Designing a nanobody against ribosomal protein uL22

The target was bacterial uL22, a protein of the large ribosomal subunit. Its site combined a largely nonpolar patch with a series of acidic side chains, and the binder was a nanobody of 113 residues. All structures, and all gains, losses and ties, were computed rather than measured.

Target sequence: MRAVAKYVRISPRKARLVADQIRGKSYPEAASILRFTNKRAARILGDVLKSAAANAENNHDADPELLFVEEVRVDEGPTIKRYRPRALGRATMIRKRTSHITLRLGAPEGVPVGGAVDTPGDEEEEE

Starting nanobody: QVQLVESGGGLVQPGRSLRLSCAASGYTGDIEYAAWYRQAPGKQRELVASIFPKNKRIYADSVKGRFTISRDNGKNTVYLQMNSLKPEDTAVYYCNVNYRSYWGQGTQVTVSS

A model of the two together, with the target as the first chain:
């Protein structure tokens, strides 16, 4: 149960510092760490974490409260070159680093994931 | 390094109770997740009980209503209260904490007449 964000406008170094704080944490604790970390990387990783949880819920019927951050990886993406106009027809080159972020949620061994839909206890006891 | 030491096992008669303990040493944070697994001779290890953040608990169907998992973060210890023990509960019991792949040596529980 994973999410990938490619071409994110943040340096891999900055992203990895925050990713290290959530590696191996439960989903609720990771969400709390990111919510209360006042850094741009934390907002970005928070969005990736939410996407992974939504994928777990929608595609696997998994309760994110039973999941943990099994993997979070930041790969270096391409450097984007841009030019800032300057006086006298000159331009300054600006280099913007990018990152590819992969986050995977997993369940502990033997914990049911996408568990059988428990029939609601709404069935009438007619017997 | 993190070390897990299970204790409290023994030989008991059917219908009796045991309380297992798992001491986590070398760990500097709270126990968020804990679980007990068991392995009988010739069988695969199976999940018995788990406790998640916010104290949600999951039990194997074969032990539901008889076993209770708990934790004490003040002592870095996880417990398994096993009531109404049956011969099929005979196994080596292992604990696990915080999603780690470390396993202790286990504690033997034998339920026999």

Residues are numbered sequentially along each chain, without an antibody numbering scheme. The target's nonpolar patch comprised Leu66, Phe68, Pro108 and Val111, and the binder initially covered it with Tyr33 of CDR1, Phe52 and Ile58 of CDR2, Tyr99 of CDR3 and framework Leu47. The binder's Lys56, Lys54 and Arg45 formed salt bridges with the target's Asp63, Glu65 and Glu109, respectively. Each step altered the best design so far, called the incumbent. Below, changes always refer to the binder.

1. The changes were E32Y, F52Y and K56R. Glu32 had hydrogen-bonded to the target's Ser26, Phe52 had rested on Leu66, Pro108 and Val111, and Lys56 had paired with Asp63 while lying against Leu66. Predicted affinity was sharply down, and the starting design remained the incumbent. The variant could not be placed reliably on the target. A hydroxyl at position 52 may have been costly to bury in nonpolar surroundings, but any of the three changes could have been responsible.

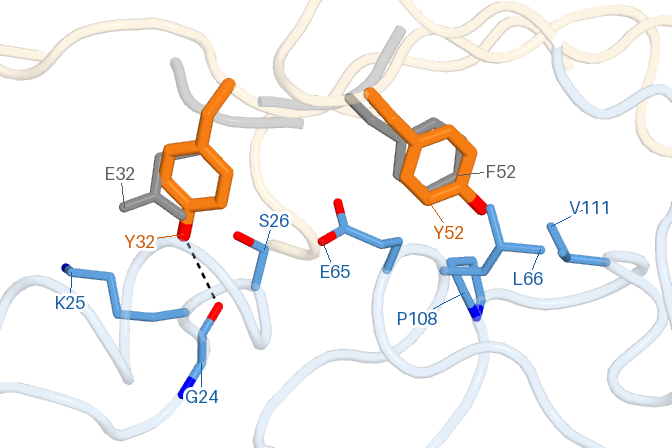
E32Y and F52Y near the target's Ser26, Leu66, Pro108 and Val111, with old side chains in gray, new ones in orange and target residues in blue. Here and below, any dashes link polar atoms that lie close in one sampled model; the text goes by what most predictions agree on, which may be fewer bonds.

2. This step combined Y33F, P53A and N98E. Tyr33 had lain against the target's Pro108, Pro53 in CDR2 had grazed Ser26, and Asn98 in CDR3 had made no lasting contact. Once these were in the sequence, predicted affinity was higher, and the variant became the incumbent. Phe33 kept the Pro108 contact, while Ala53 and Glu98 stayed clear of the target. The binder settled differently, and its Arg100 now met Phe68, paired with Glu70 and hydrogen-bonded to the backbone of Ala107. These contacts may have helped, although no single change could be credited.

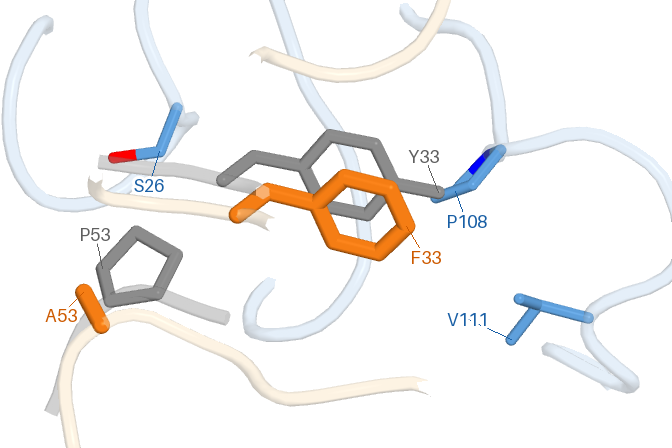
Y33F and P53A with the target's Ser26, Pro108 and Val111.

3. Next came K54T, N55D and R100K. Lys54 had paired with the target's Glu65, Asn55 in CDR2 had been free of contacts, and Arg100 had engaged Phe68, Glu70 and Ala107. The binder was predicted to bind about as before, so the incumbent stayed. Thr54 only brushed Glu65, Asp55 remained free, and Lys100 kept just the Glu70 salt bridge. In an altered pose, the binder's Glu32 and Tyr99 left Ser26, but Phe33 and Phe52 reached Phe68 and Tyr99 hydrogen-bonded to Glu70. Gains and losses may have cancelled.

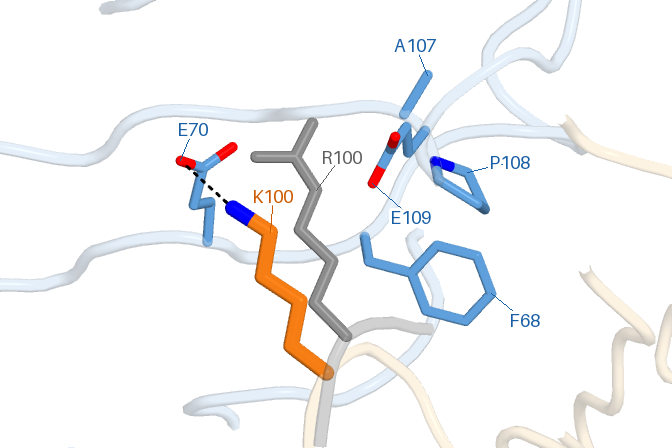
R100K with the target's Phe68, Glu70 and Ala107.

4. The changes E32D, F33Y and Y99V replaced the partner of the target's Ser26, a ring on Pro108, and a tyrosine spanning Ser26, Phe68 and Pro108. The computed affinity went down, and the incumbent was kept. Asp32 preserved the hydrogen bond and Tyr33 still met Pro108, but Val99 reached only Phe68 and Pro108. The binder's Glu98 gained a salt bridge to Lys25, while Arg100 lost its bond to Ala107. Valine's shorter reach was one plausible cause among several.

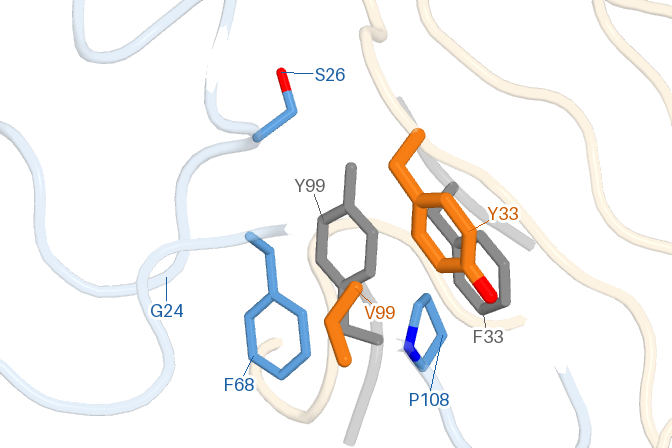
Y99V and F33Y with the target's Ser26, Phe68 and Pro108.

5. This step introduced E32K, R57S and Y99E. Glu32 had bonded to the target's Ser26 close to the like-charged Glu29, Arg57 in CDR2 had lacked a steady partner, and Tyr99 had covered Ser26, Phe68 and Pro108. With these in place, predicted affinity was much lower, and the incumbent stood. Lys32 paired with Glu29 and Glu99 with Lys25, while Ser57 made no contact. However, the binder moved, separating its Lys54 from Glu65 and its Ile58 from Leu66. The new charge pairs, which would compete with water, apparently could not replace the lost packing and hydrogen bonding.

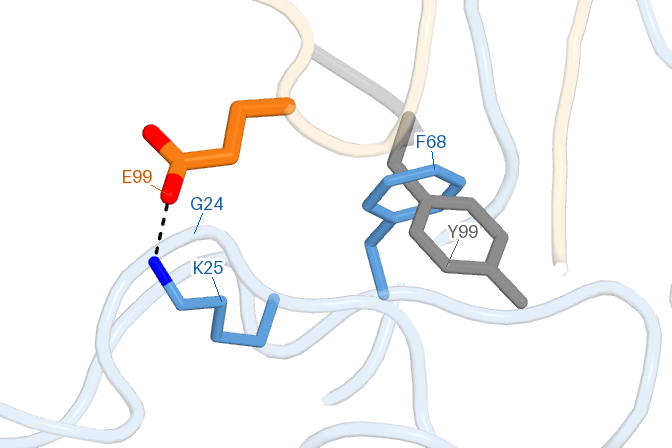
Y99E with the target's Gly24, Lys25 and Phe68, the old binder laid onto the new pose.

6. The changes were E32Q, F52L and N55S. Glu32 had bonded to the target's Ser26, Phe52 had covered Leu66, Pro108 and Val111, and Asn55 had touched nothing consistently. The binder was now expected to bind less readily, and the changes were dropped. Gln32 merely skimmed Lys25, Ser26 and Glu29, Leu52 skimmed Glu65 and Leu66, and Ser55 stayed free. The binder's Lys56 also lost its salt bridge to Asp63. Leucine is hydrophobic but lacks a broad, flat face, so poorer coverage probably contributed, as may the lost hydrogen bond.

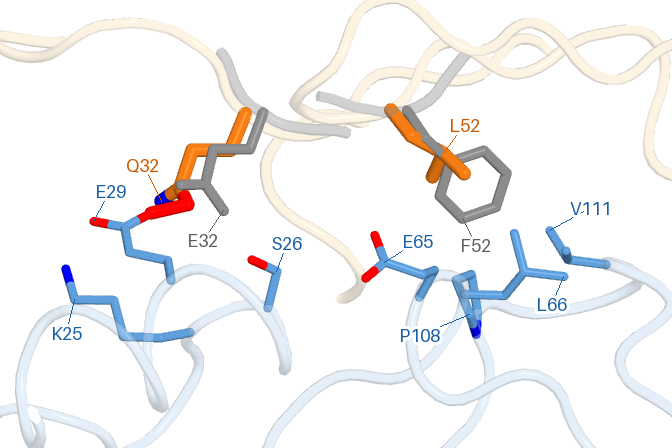
F52L and E32Q with the target's Ser26, Glu29, Leu66, Pro108 and Val111.

7. The single change A53P restored the original residue where alanine had made no steady contact. Predicted affinity was up, and this variant became the incumbent. Pro53 touched the target's Ser26 and Glu65 only lightly, too little to explain the gain. Proline restricts the backbone and may have steadied CDR2 beside Phe52. The result also suggested that step 2 had succeeded despite P53A.

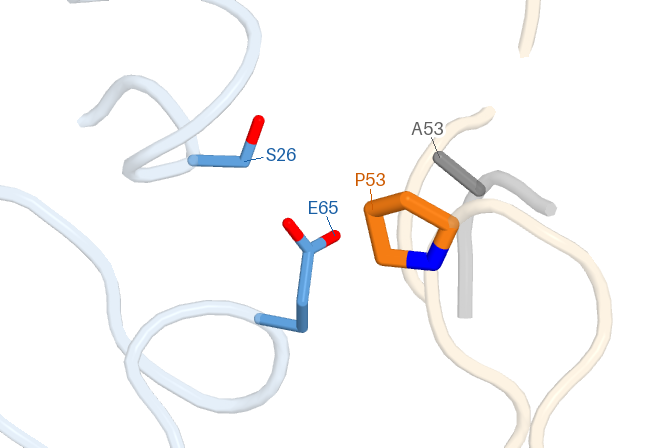
A53P with the target's Ser26 and Glu65.

8. This step joined F52L, K56R and Y99W. Phe52 had covered the target's Leu66, Pro108 and Val111, Lys56 had leaned on Leu66, and Tyr99 had spanned Ser26, Phe68 and Pro108. Once all three were present, modelled affinity was far lower, and the incumbent was retained. Trp99 kept the tyrosine's partners and Arg56 added a salt bridge to Asp63, but Leu52 missed Pro108, and the repositioned binder lost the contact between its Ile58 and Leu66. A smaller residue at 52 and a larger one at 99 may have spoiled the fit to the patch.

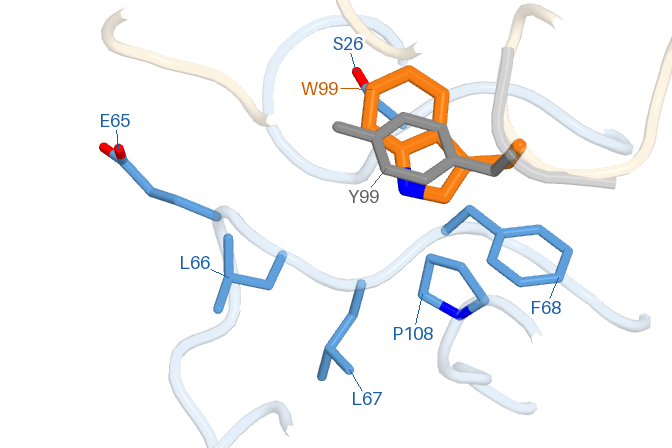
Y99W with the target's Ser26, Phe68 and Pro108, the old binder laid onto the new pose.

9. Three changes fell in CDR3: E98G, R100G and S101R. Glu98 and Ser101 had no stable partners, whereas Arg100 had engaged the target's Phe68, Glu70 and Ala107. The binder was now predicted to bind more readily, and the variant became the incumbent. None of the new residues held a steady contact, but the binder's Glu32 drew against Ser26 and added a hydrogen bond to its backbone. Glycines on both sides of Tyr99 may have let the loop settle better, and Arg101 may have suited the acidic surface from a distance. Arg100's contacts were evidently dispensable in this combination.

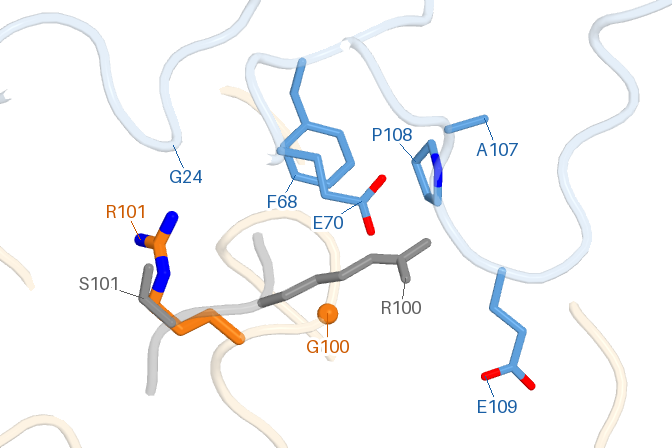
R100G and S101R with the target's Phe68, Glu70, Ala107 and Glu109.

10. The changes S50E, K56W and R57N all lay in CDR2. In the incumbent, Ser50 had grazed the target's Val111, Lys56 had met Asp63 and Leu66, and Arg57 had lain along Glu125 and Glu126. Computed affinity dropped steeply, leaving the incumbent in place. No dependable pose emerged. Removing two positive charges and adding a negative one probably suited this acidic site poorly, and the larger side chains may also have crowded it.

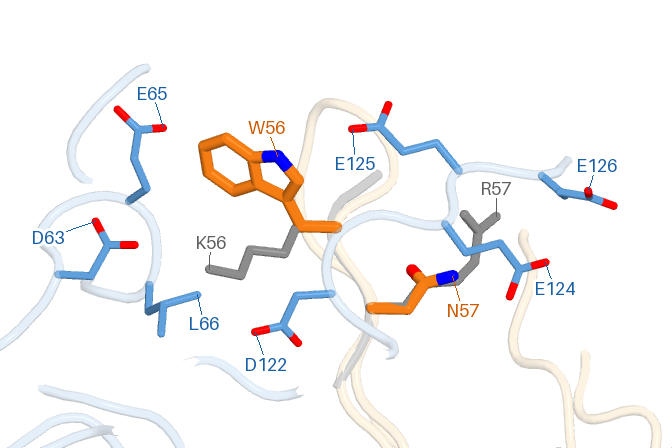
K56W and R57N with the target's Asp63, Leu66, Glu125 and Glu126, the variant laid onto the earlier design's pose.

11. Next were F33V, N55R and Y99T. Phe33 and Tyr99 had shared the target's Pro108, with Tyr99 also on Ser26 and Phe68, and Asn55 had brushed Glu124 and Glu125. With these in the sequence, predicted affinity was much lower, and the incumbent held. The complex was too uncertain for contacts to be assigned. Two short, branched side chains probably could not cover the surface that two rings had occupied.

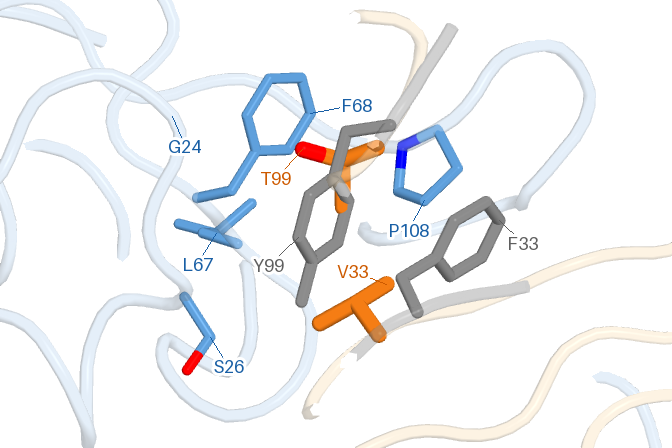
Y99T and F33V with the target's Ser26, Phe68 and Pro108.

12. The same positions received F33A, N55I and Y99N, again replacing the two rings on the target's Pro108 and the asparagine near Glu124 and Glu125. The binder was expected to bind far less readily, and the variant was set aside. Again no convincing pose was found. Since position 55 had very different chemistry in the two steps, the shared loss of the rings was the simpler explanation.

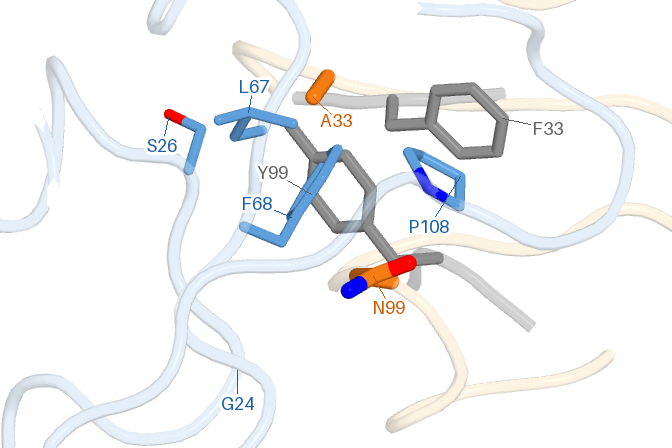
Y99N and F33A with the target's Ser26, Phe68 and Pro108.

13. S50R was made alone, at a serine in light contact with the target's Val111. Predicted affinity was heavily down, and the incumbent remained. The binder found no well-defined position. Together with the glutamate of step 10, this suggested that a long, charged side chain of either sign fitted poorly beside Val111.

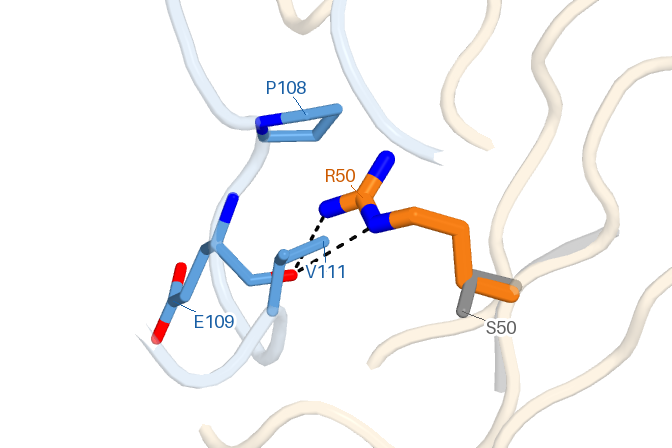
S50R with the target's Pro108, Glu109 and Val111.

14. Y99R alone replaced the ring spanning the target's Ser26, Phe68 and Pro108. Once it was in the sequence, computed affinity was far lower, and the incumbent stayed. Arg99 kept Phe68 and Pro108 but not Ser26, against which the binder's Glu32 also ceased to rest. The binder slid, bringing its Phe33 and Phe52 to Phe68 and Ile58 to Pro112, without making up the loss. This step isolated position 99 and suggested that a flexible, charged chain could not stand in for the tyrosine's shape.

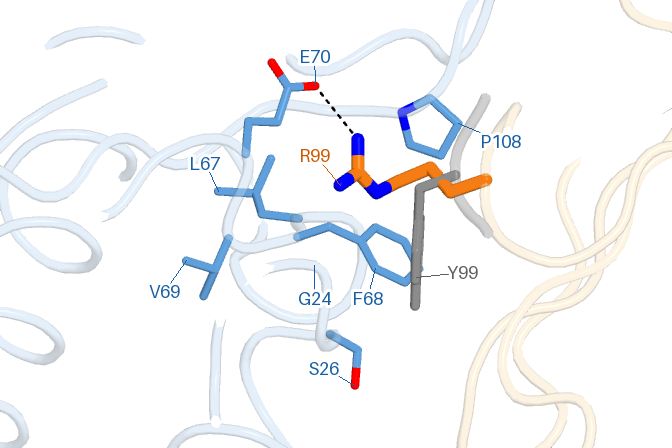
Y99R with the target's Ser26, Phe68 and Pro108.

15. R57Q altered the arginine lying along the target's Glu125 and Glu126. The binder was predicted to bind much as before, and the incumbent was kept. Gln57 made no lasting contact, and the pose changed somewhat. These glutamates lie at the probably mobile end of the target chain, where a contact may be worth little.

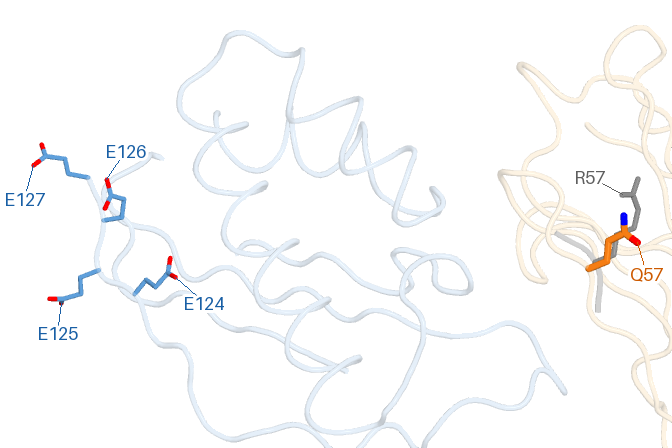
R57Q with the target's Glu124 to Glu127.

16. This step combined E32Y, K56R and G100R. Glu32 had bonded to both the side chain and backbone of the target's Ser26, Lys56 had met Asp63 and Leu66, and Gly100 had no partner. Predicted affinity fell sharply, and the incumbent was unchanged. Arg56 kept the lysine's contacts and added Val117, and Arg100 regained Glu70 and Ala107, but Tyr32 only rested on Glu29. Losing the Ser26 hydrogen bonds was a likely cause, although it was not isolated.

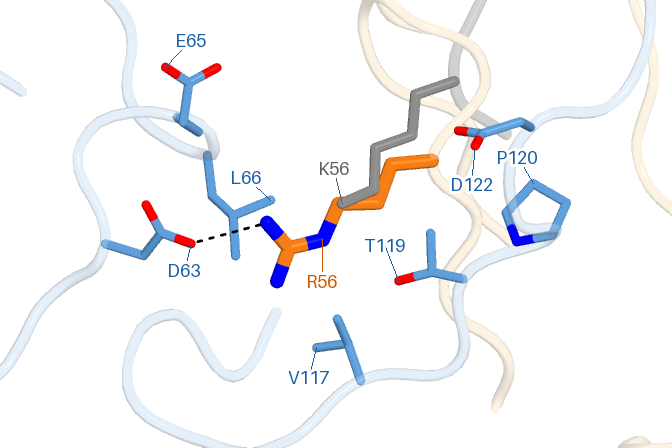
K56R with the target's Asp63, Leu66 and Val117.

The best design was therefore that of step 9, which differed from the start by Y33F, N98G, R100G and S101R. It was predicted to bind far better than the starting nanobody, with moderate confidence in the modelled interface.

Final nanobody: QVQLVESGGGLVQPGRSLRLSCAASGYTGDIEFAAWYRQAPGKQRELVASIFPKNKRIYADSVKGRFTISRDNGKNTVYLQMNSLKPEDTAVYYCNVGYGRYWGQGTQVTVSS

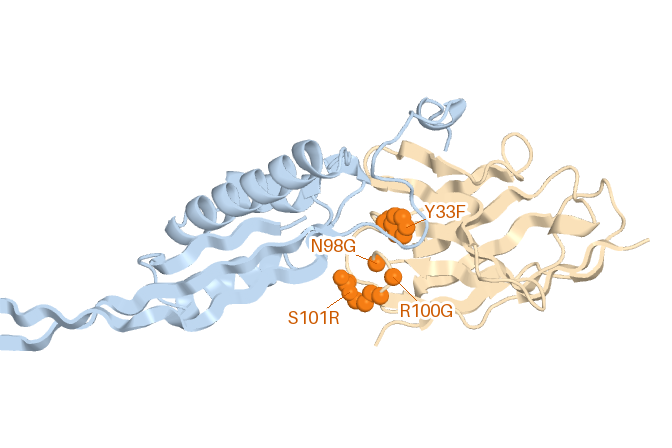
The final complex, with the target in pale blue, the binder in pale orange and side chains that differ from the start as orange spheres.

The predictions favored a binder that covered the target's Leu66, Phe68, Pro108 and Val111 with aromatic rings: Phe33, Phe52 and Tyr99, supported by Ile58. Tyrosine at 99 had the most direct evidence, since its replacement by arginine alone was very costly. At the edge, they favored Glu32 bonding to the target's Ser26 despite the nearby Glu29, and Lys56 facing Asp63 and Leu66, although these positions were only changed in combination. The binder's framework residues Tyr37, Arg45 and Leu47 held the target's Glu109 to Val111 and were never tested.

The models also preferred proline at binder position 53, a small serine at 50, and the set of Gly98, Gly100 and Arg101 around Tyr99. Arg57 was replaceable by glutamine, and the Lys54 salt bridge could be lost in one combination. They disfavored long, charged residues at 50, variants that gave up the aromatic rings, and new salt bridges gained at the expense of the nonpolar patch or the Ser26 hydrogen bonds.